# Tuning an antibody Fv against a PPOX class F420-dependent enzyme

The target is a PPOX class F420-dependent enzyme from Actinomycetes.

Target sequence: MSEKLKDLLDSPVFGTVATLQPDGSPHQSVVWVGRDADDLFFVTGVDKRKIRNLRPDPRLSVSVNPPDEPYGYAVISGTARFESAGSRRRMDELAVKYTGLTYAEHNPEVYRSLPELVTVHLTPEKIAARFL

Starting Fv, with VH and VL each numbered sequentially: VH: EVQLVESGGGLVQPGGSLRLSCAASGFTISQYNMHWVRQAPGKGLEWVAATSPMFGKTTYADSVKGRFTISADTSKNTAYLQMNSLRAEDTAVYYCARNKNRVGNSLGYWGQGTLVTVSS VL: DIQMTQSPSSLSASVGDRVTITCRASQSIFKLLAWYQQKPGKAPKLLIYSASRLQSGVPSRFSGSRSGTDFTLTISSLQPEDFATYYCQQAYSRLTFGQGTKVEIK

The predicted pose of the binder on its target:
């Protein structure tokens, strides 16, 4: 993973996650993304469509765009790995990156009512990037 | 091109009030988290307060909570720190700072500071 | 509050030396740590963010690393302009700084 892509992923850029539905059709959703060394992660509810899609078919891609370069992009592809332990703290890490506050600080009512969370990890198997 | 200019420092007696201003240029203040950080003479850095305008939140260090209020005026592109019930330990240079990115808590841009002296 | 324990409080070194400054967080802050340089009479300057990412315009002799809650700023070959005080800052919640490390050039 290049240094420019690491900088983009460490910025509050939004990721678009693509997964495959059981009938083979695409599904996309927007997530907060984090970086652990050369891996990406995001956190979401265990019952979200993207998670239901990834359980039988763990192939995914994540697209990110720099906000100040409209032709810039990176698409990171690979297979999902799930981690349930510590996902609320992972959500807090992402909340600080995207809001400056832990999730409990910025929205305590929603935080207390959050569903069971899962962390999805992605080790890049393919990276397509332009104009970063 | 990003500039932050603090003003409003001066000498004030204990129990007094003072309002600091941070005039911003080169960016729109409502799109960023703004911070105040202070440094007592010969001492280290102490974070004081921050805005989170996207979520309408403000945060404060325990040492100033209830006495200081951080705010912003988007029409003037200016952040403020209202300081009430001032104490001698509030004597410091007060810096205004902006996050490196739009949000988060790494402080990429700093003003030159304004001195507040609280002396009986 | 998250306490940042920075060491040493001061050091003297010669031009060309490798200098290491450490900070320990009182709890997990993930990689949400920044390093700043401050020269007398000037505002702090961001050197490192996210524990190991170099801020634009900062010389490559500066680097940061993390092991759990222990963080290190390294200057690989000290230069005369590196005479300054250095601060770590946790960027997780209700920001706190280490007490600073004064680096003096012999």
């Amino acid at each position: 993973m290049s240094e420019k892509l690491k900088d983009l992923l460490d910025s509050p850029v939004f990721g678009t996650v693509a997964t495959l539905q059981p009938d083979g059709s695409p599904h996309q959703s927007v997530v907060w993304v984090g970086r652990d060394a050369d891996d990406l992660f995001f956190v979401t509810g265990v019952d979200k469509r993207k998670i239901r899609n990834l359980r039988p078919d763990p192939r995914l891609s994540v697209s990110v765009n720099p906000p100040d370069e409209p032709y810039g992009y990176a698409v990171i592809s690979g297979t999902a790995r799930f981690e349930s332990a510590g996902s609320r703290r992972r959500m807090d890490e992402l909340a600080v990156k995207y809001t400056g506050l832990t999730y409990a600080e910025h929205n305590p009512e929603v935080y207390r009512s959050l569903p069971e969370l899962v962390t999805v990890h992605l080790t890049p198997e393919k990276i397509a990037a332009r104009f970063l | 091109e990003v500039q932050l200019v603090e003003s409003g420092g001066g000498l004030v007696q204990p129990g007094g009030s003072l309002r600091l201003s941070c005039a911003a240029s080169g960016f729109t203040i409502s799109q960023y988290n703004m911070h105040w950080v202070r440094q007592a003479p010969g001492k280290g850095l102490e974070w004081v307060a921050a805005t989170s305008p996207m979520f309408g939140k403000t945060t404060y260090a325990d040492s100033v909570k209830g006495r200081f209020t951080i705010s912003a005026d988007t029409s003037k592109n200016t952040a403020y720190l209202q300081m009430n019930s001032l104490r001698a330990e509030d004597t410091a240079v007060y810096y205004c700072a902006r996050n490196k990115n739009r949000v988060g808590n790494s402080l990429g841009y700093w003003g030159q500071g304004t001195l507040v002296t609280v002396s009986s | 509050d998250i306490q940042m324990t920075q060491s040493p409080s001061s050091l003297s070194a010669s031009v060309g030396d490798r200098v290491t400054i450490t900070c320990r967080a009182s709890q997990s802050i993930f990689k949400l740590l920044a390093w700043y340089q401050q020269k007398p009479g000037k505002a702090p300057k961001l050197l490192i963010y996210s524990a190991s990412r170099l801020q634009s315009g900062v010389p490559s002799r500066f680097s940061g690393s993390r092991s759990g809650t222990d963080f290190t700023l390294t200057i690989s070959s000290l230069q005369p302009e590196d005479f300054a005080t250095y601060y770590c800052q946790q960027a997780y919640s209700r920001l706190t700084f280490g007490q600073g490390t004064k680096v003096e050039i012999k």

All structures and outcomes here are computed predictions, with no experimental measurement behind them.

## Step 1: VH 101

The first substitution is VH asparagine 101 to alanine in CDR-H3, where the asparagine rests against the target's loop residues Ser11 and Pro12. The variant is likely a far poorer binder than the starting design, which remains the incumbent, or best so far.

No reliable bound arrangement emerges, so there are no new contacts to inspect. Alanine may be too small or too nonpolar to support this part of CDR-H3.

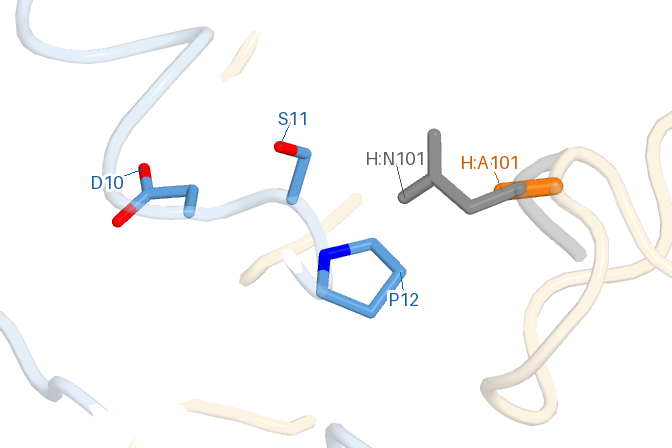
VH asparagine 101 to alanine, with the old side chain gray, the new one orange, and target Asp10, Ser11 and Pro12 blue. These views use one predicted model apiece and draw its polar contacts as dashes; a bond that most other predictions lack is treated as absent in the text.

## Step 2: VL 92

VL tyrosine 92 to phenylalanine removes the hydroxyl from a CDR-L3 ring lying against target Asp92, Val96 and Thr102. The prediction is improved binding, and this becomes the incumbent.

Phenylalanine keeps the same partners. Elsewhere, VL Phe30 gains target Arg90, while VH Asn101 eases away from target Pro12. The ring appears sufficient for packing, though these contacts do not clearly explain the gain.

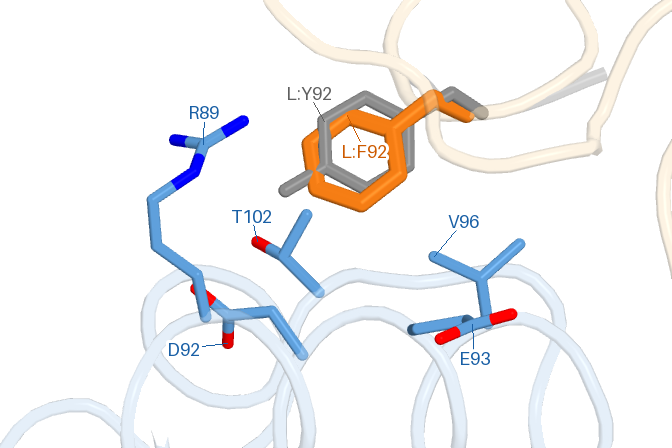
VL tyrosine 92 to phenylalanine, beside target Asp92, Val96 and Thr102.

## Step 3: VH 104

VH glycine 104 to arginine adds a long, charged side chain where CDR-H3 grazes target Val96 and Gly100. The computed verdict is a severely impaired binder, and glycine stays.

The complex cannot be modelled with confidence. The loop probably passes too close to the target to accommodate arginine, or needs a backbone shape that favors glycine.

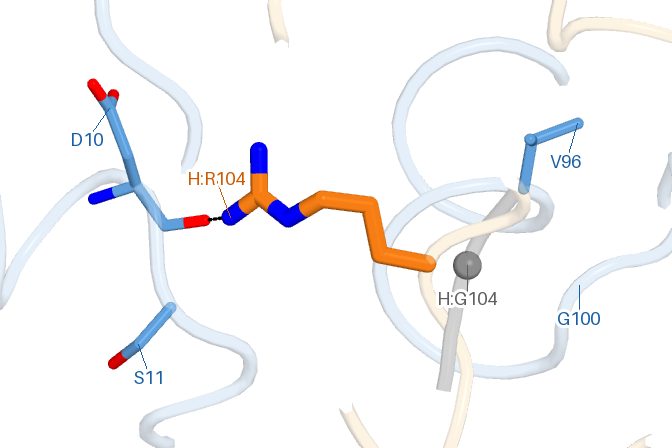
VH glycine 104 to arginine, with target Asp10, Ser11, Val96 and Gly100.

## Step 4: VH 52

Next is VH serine 52 to tyrosine in CDR-H2. In the incumbent, the serine only brushes target Thr99 and Leu101. Compared with that design, the substitution produces much tighter predicted binding and is carried forward.

Tyrosine lies against target Gly100 and Leu101, although VH Val103 loses its packing with target Tyr98 and Thr99. Glycine leaves the target's backbone accessible, and a flat ring plausibly covers both it and the adjacent leucine better than serine can.

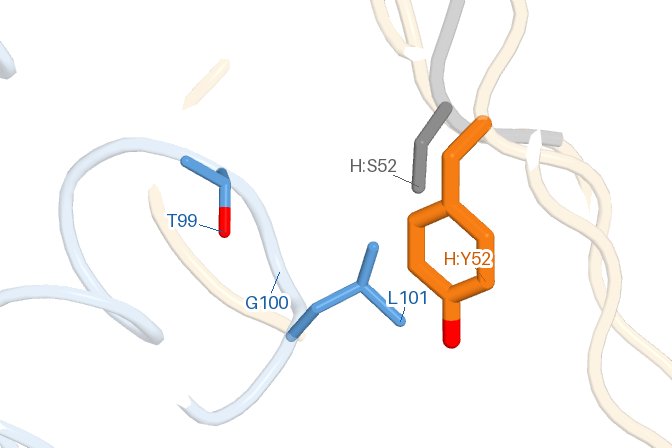
VH serine 52 to tyrosine, near target Thr99, Gly100 and Leu101.

## Step 5: VH 99, 101 and 103

CDR-H3 takes three substitutions: VH asparagine 99 to threonine, asparagine 101 to glutamate and valine 103 to serine. Beforehand, VH Asn99 has no consistent partner, VH Asn101 skims target Pro12, and VH Val103 packs against that proline. With all three in place, the binder is predicted to outperform the incumbent, and replaces it.

VH Ser103 hydrogen bonds to the backbone of target Lys97 and Tyr98 and nestles against Tyr98 and Thr99. VH Glu101 now rests on target Pro12, while VH Thr99 stays unengaged. A small hydroxyl suits the exposed backbone at a helix end, which may explain the gain, but no substitution is tested alone.

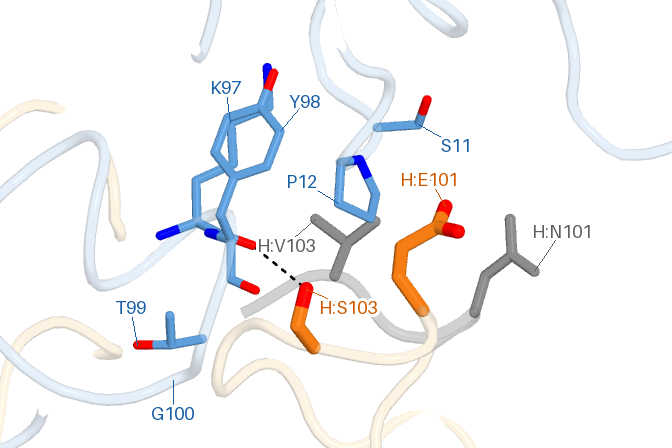
VH valine 103 to serine and asparagine 101 to glutamate, with the old binder overlaid on the new pose near target Pro12, Lys97, Tyr98 and Thr99.

## Step 6: VH 105, VL 49 and VL 93

This step combines VH asparagine 105 to leucine in CDR-H3, VL tyrosine 49 to glutamate in the framework and VL serine 93 to alanine in CDR-L3. The asparagine hydrogen bonds to the backbone of target Gly100; the tyrosine lightly contacts target Asp7, and the serine target Thr102 and Glu105. The variant is likely a poorer binder and is dropped.

VH Leu105 moves onto target Val96, which VL Leu32 and Phe92 both lose. VL Glu49 finds no lasting partner, and VL Ala93 grazes target Thr102. Losing the backbone bond and disturbing the VL packing could both contribute, despite a new hydrogen bond from VL Gln27 to target Arg89.

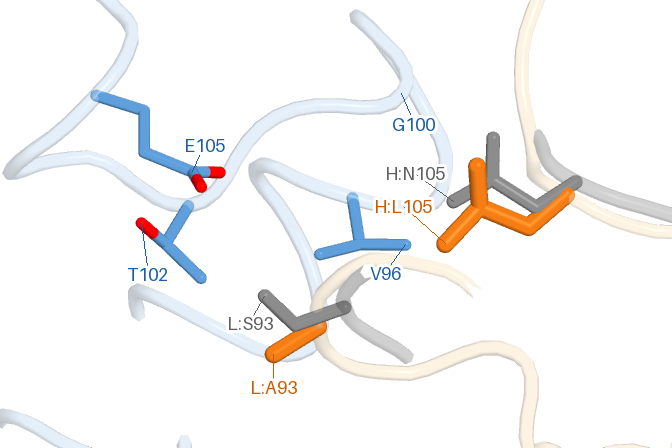
VH asparagine 105 to leucine and VL serine 93 to alanine, with target Val96, Gly100, Thr102 and Glu105.

## Step 7: VL 30

VL phenylalanine 30 to aspartate replaces a CDR-L1 ring that sits against the target's helical Arg89, Arg90 and Glu93. The model reports greatly impaired binding, so phenylalanine is retained.

Aspartate forms a salt bridge with target Arg89 but lands near the similarly charged Glu93. VL Arg53 also loses its hydrogen bond to target Glu3. Long charged side chains offer hydrocarbon surface too, and an exposed ion pair apparently cannot replace a ring covering it.

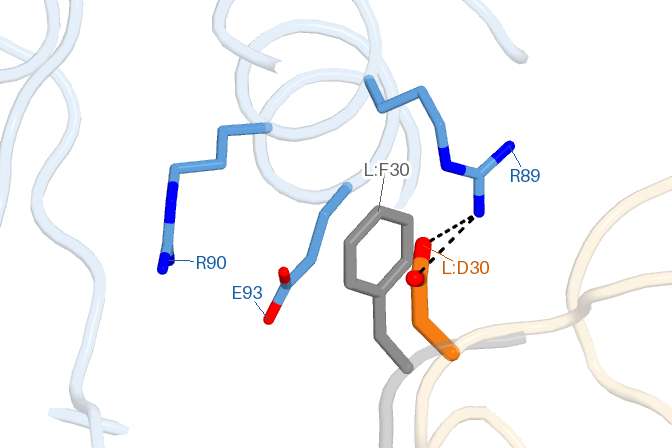
VL phenylalanine 30 to aspartate, beside target Arg89, Arg90 and Glu93.

## Step 8: VL 93

VL serine 93 to leucine enlarges a CDR-L3 residue in marginal contact with target Thr102 and Glu105. The predicted verdict is an equivalent binder, and the incumbent stands.

Leucine packs against target Glu105, but a greasy group beside a charged one probably offers little useful burial.

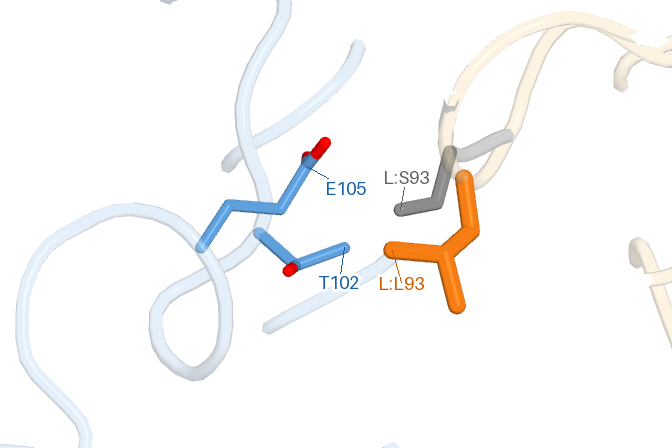
VL serine 93 to leucine, near target Thr102 and Glu105.

## Step 9: VL 94

Next door, VL arginine 94 to glutamine removes a positive charge that just reaches target Glu105. Compared with the incumbent, this produces equivalent modelled binding and is not adopted.

Glutamine makes the same glancing contact, and VH Lys57 gains a hydrogen bond to the backbone of target His106. The arginine's charge seems to contribute little here.

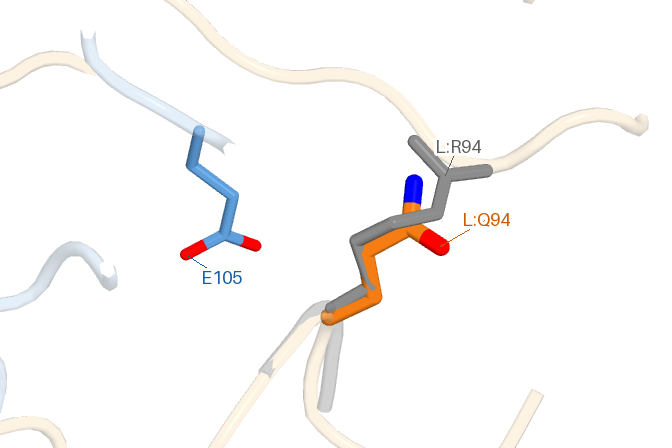
VL arginine 94 to glutamine, with target Glu105.

## Step 10: VL 92

VL phenylalanine 92 to proline changes the CDR-L3 residue now lying across target Arg89, Asp92, Val96 and Thr102. With proline in place, the binder is expected to underperform the incumbent by a wide margin, so the ring stays.

Only faint contacts with target Val96 and Thr102 survive. Proline presumably cannot span the same surface, and its constrained backbone may also reshape the loop.

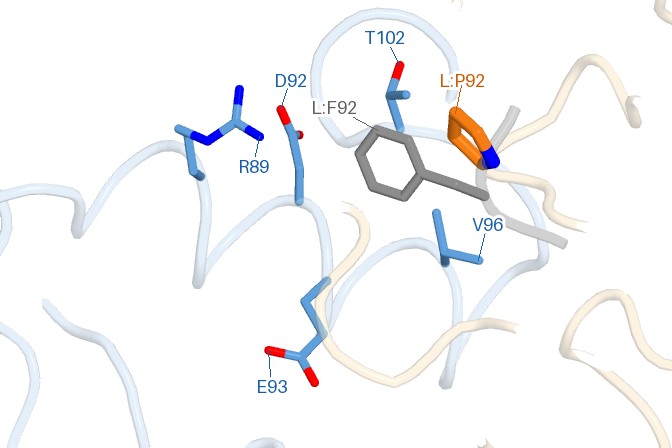
VL phenylalanine 92 to proline, among target Arg89, Asp92, Val96 and Thr102.

## Step 11: VH 55, VH 57 and VL 30

In CDR-H2, VH phenylalanine 55 to tyrosine and lysine 57 to arginine accompany VL phenylalanine 30 to tryptophan. VH Phe55 contacts target Thr99 and His106, VH Lys57 leans on target Leu101, and VL Phe30 covers target Arg89, Arg90 and Glu93. The variant is likely on par with the incumbent, which is kept.

VH Tyr55 retains target Thr99, while VH Arg57 keeps Leu101 and hydrogen bonds to the backbone of target His106. VL Trp30 shifts onto target Gly34, Phe41, Glu93 and Leu94, with a hydrogen bond to Asp36. Each substitution preserves side-chain character, and gains may simply offset losses.

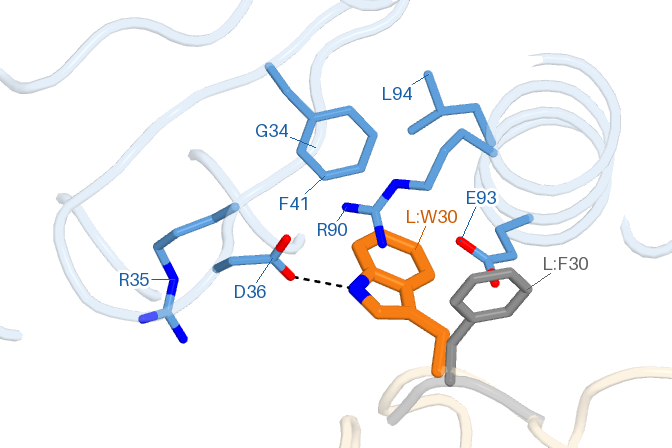
VL phenylalanine 30 to tryptophan, with target Gly34, Asp36, Phe41, Glu93 and Leu94.

## Step 12: VH 33, VH 104 and VL 28

Here VH asparagine 33 to lysine in CDR-H1 joins VH glycine 104 to leucine and, in CDR-L1, VL serine 28 to methionine. The asparagine hydrogen bonds to the backbone of target Thr99, the glycine skims target Val96, Lys97, Thr99 and Gly100, and the serine's backbone bonds to target Arg89. The computation gives strongly impaired binding, and all three are discarded.

VH Lys33 bonds to the backbone of target Gly100 instead, VH Leu104 meets target Lys97, and VL Met28 preserves its backbone bond. VH Tyr52 loses its packing with target Gly100, as does VH Glu101 with Pro12. Crowding at VH 104 would fit step 3, though the other substitutions may share responsibility.

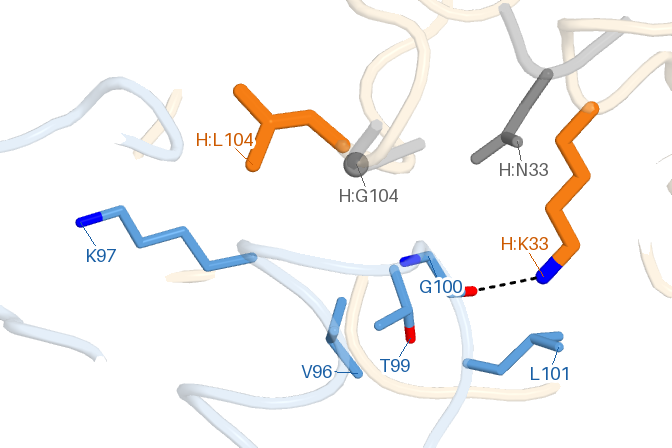
VH glycine 104 to leucine and asparagine 33 to lysine, near target Lys97, Thr99 and Gly100.

## Step 13: VL 53

VL arginine 53 to tyrosine alters CDR-L2. The arginine forms salt bridges with target Glu3, Asp7 and Asp10, bonds to the Glu3 backbone and lies against Lys6. The modelled verdict is an impaired binder, so arginine remains.

Tyrosine hydrogen bonds to target Asp7, Asp10 and Arg35, while VH Glu101 slips off target Pro12. Neutral hydrogen bonds seem a poor trade for charge pairing on this acidic helix, even though the nearby like charge of target Arg35 is no longer a concern.

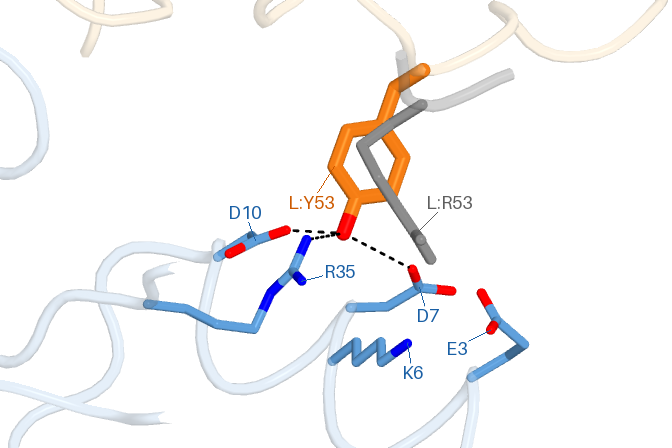
VL arginine 53 to tyrosine, with target Glu3, Lys6, Asp7, Asp10 and Arg35.

## Step 14: VL 27

VL glutamine 27 to arginine changes a CDR-L1 residue at the fringe of target Arg89. Set against the incumbent, it produces equivalent predicted binding and is left behind.

The new arginine sits near the positive charge of target Arg89, and VH Lys57 gains a bond to the backbone of target His106. Water and side-chain flexibility may soften the repulsion.

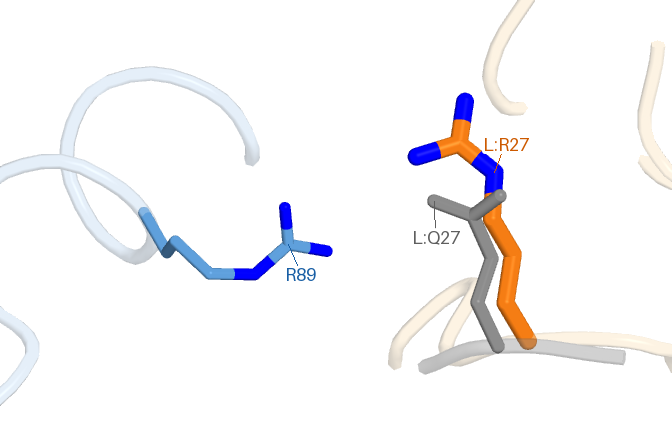
VL glutamine 27 to arginine, beside target Arg89.

## Step 15: VH 29, VH 105 and VL 31

The substitutions are VH isoleucine 29 to leucine in CDR-H1, VH asparagine 105 to histidine and VL lysine 31 to serine in CDR-L1. The isoleucine has no regular target partner, and the asparagine bonds to target Gly100. The lysine pairs with target Asp10 and bonds to the backbone of Arg35. With these in place, the binder is predicted to underperform the incumbent, and none is kept.

VH His105 preserves the Gly100 contacts and VH Leu29 remains uninvolved, but VL Ser31 makes none of lysine's interactions. That loss is the most visible explanation, although the combination cannot prove it.

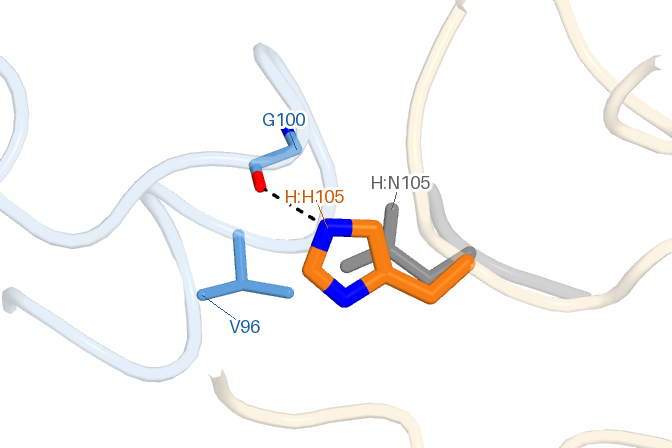
VH asparagine 105 to histidine, near target Val96 and Gly100.

## Step 16: VL 92

VL phenylalanine 92 to tyrosine restores the original residue where the ring contacts target Arg89, Asp92, Val96 and Thr102. The variant is likely on par with the incumbent, so phenylalanine stays.

Tyrosine hydrogen bonds to target Asp92 and still covers Val96 and Thr102. Phenylalanine's advantage in step 2 therefore seems to depend on the surrounding design, with the aromatic ring the more consistent preference.

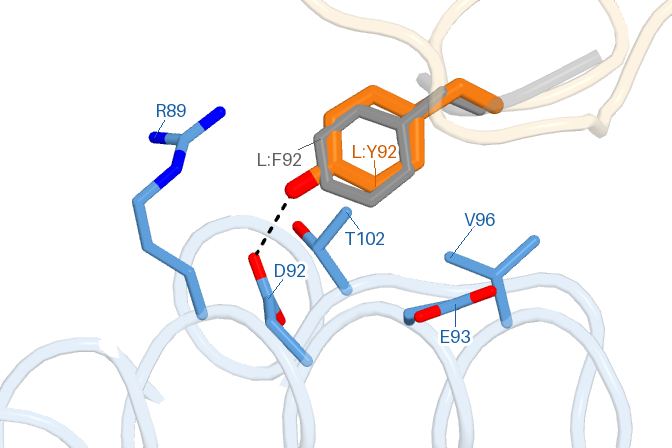
VL phenylalanine 92 to tyrosine, with target Arg89, Asp92, Val96 and Thr102.

## The final design

The overall best is the design from step 5, predicted to bind far better than the start. It carries VH Tyr52, Thr99, Glu101 and Ser103, together with VL Phe92, and its interface is modelled with confidence.

Final sequences: VH: EVQLVESGGGLVQPGGSLRLSCAASGFTISQYNMHWVRQAPGKGLEWVAATYPMFGKTTYADSVKGRFTISADTSKNTAYLQMNSLRAEDTAVYYCARTKERSGNSLGYWGQGTLVTVSS VL: DIQMTQSPSSLSASVGDRVTITCRASQSIFKLLAWYQQKPGKAPKLLIYSASRLQSGVPSRFSGSRSGTDFTLTISSLQPEDFATYYCQQAFSRLTFGQGTKVEIK

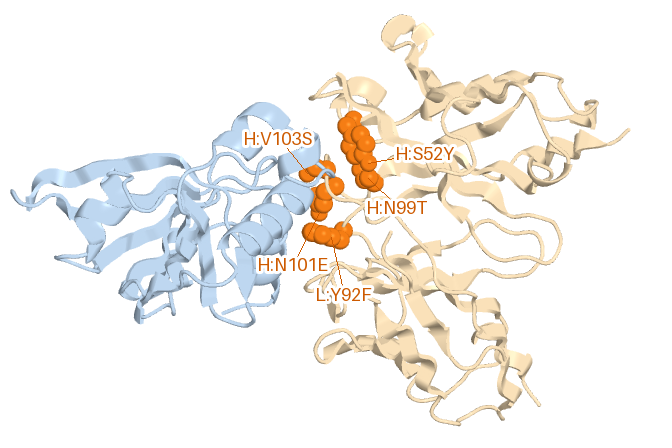
The final complex, with the target pale blue, the binder pale orange and side chains that differ from the start as orange spheres.

## What this target wants

Around target residues 97 to 101, the predictions favor aromatic packing from VH Tyr52 and hydrogen bonds to the target backbone from compact polar residues: VH Asn33, Ser103 and Asn105. Evidence for those polar residues comes only from combined substitutions. VH 104 does best as glycine, and VH 101, near target Pro12, accepts asparagine or glutamate.

On the target helix bearing Arg89, Glu93 and Val96, the predictions favor aromatic rings at VL 30 and 92. The acidic patch of target Glu3, Asp7 and Asp10 prefers positive charge from VL Arg53 and probably VL Lys31.

The modelled results argue against bulk at VH 104, alanine at VH 101, giving up either VL ring, or neutralizing VL 53. Single substitutions at the peripheral VL positions 27, 93 and 94 leave predicted binding about the same.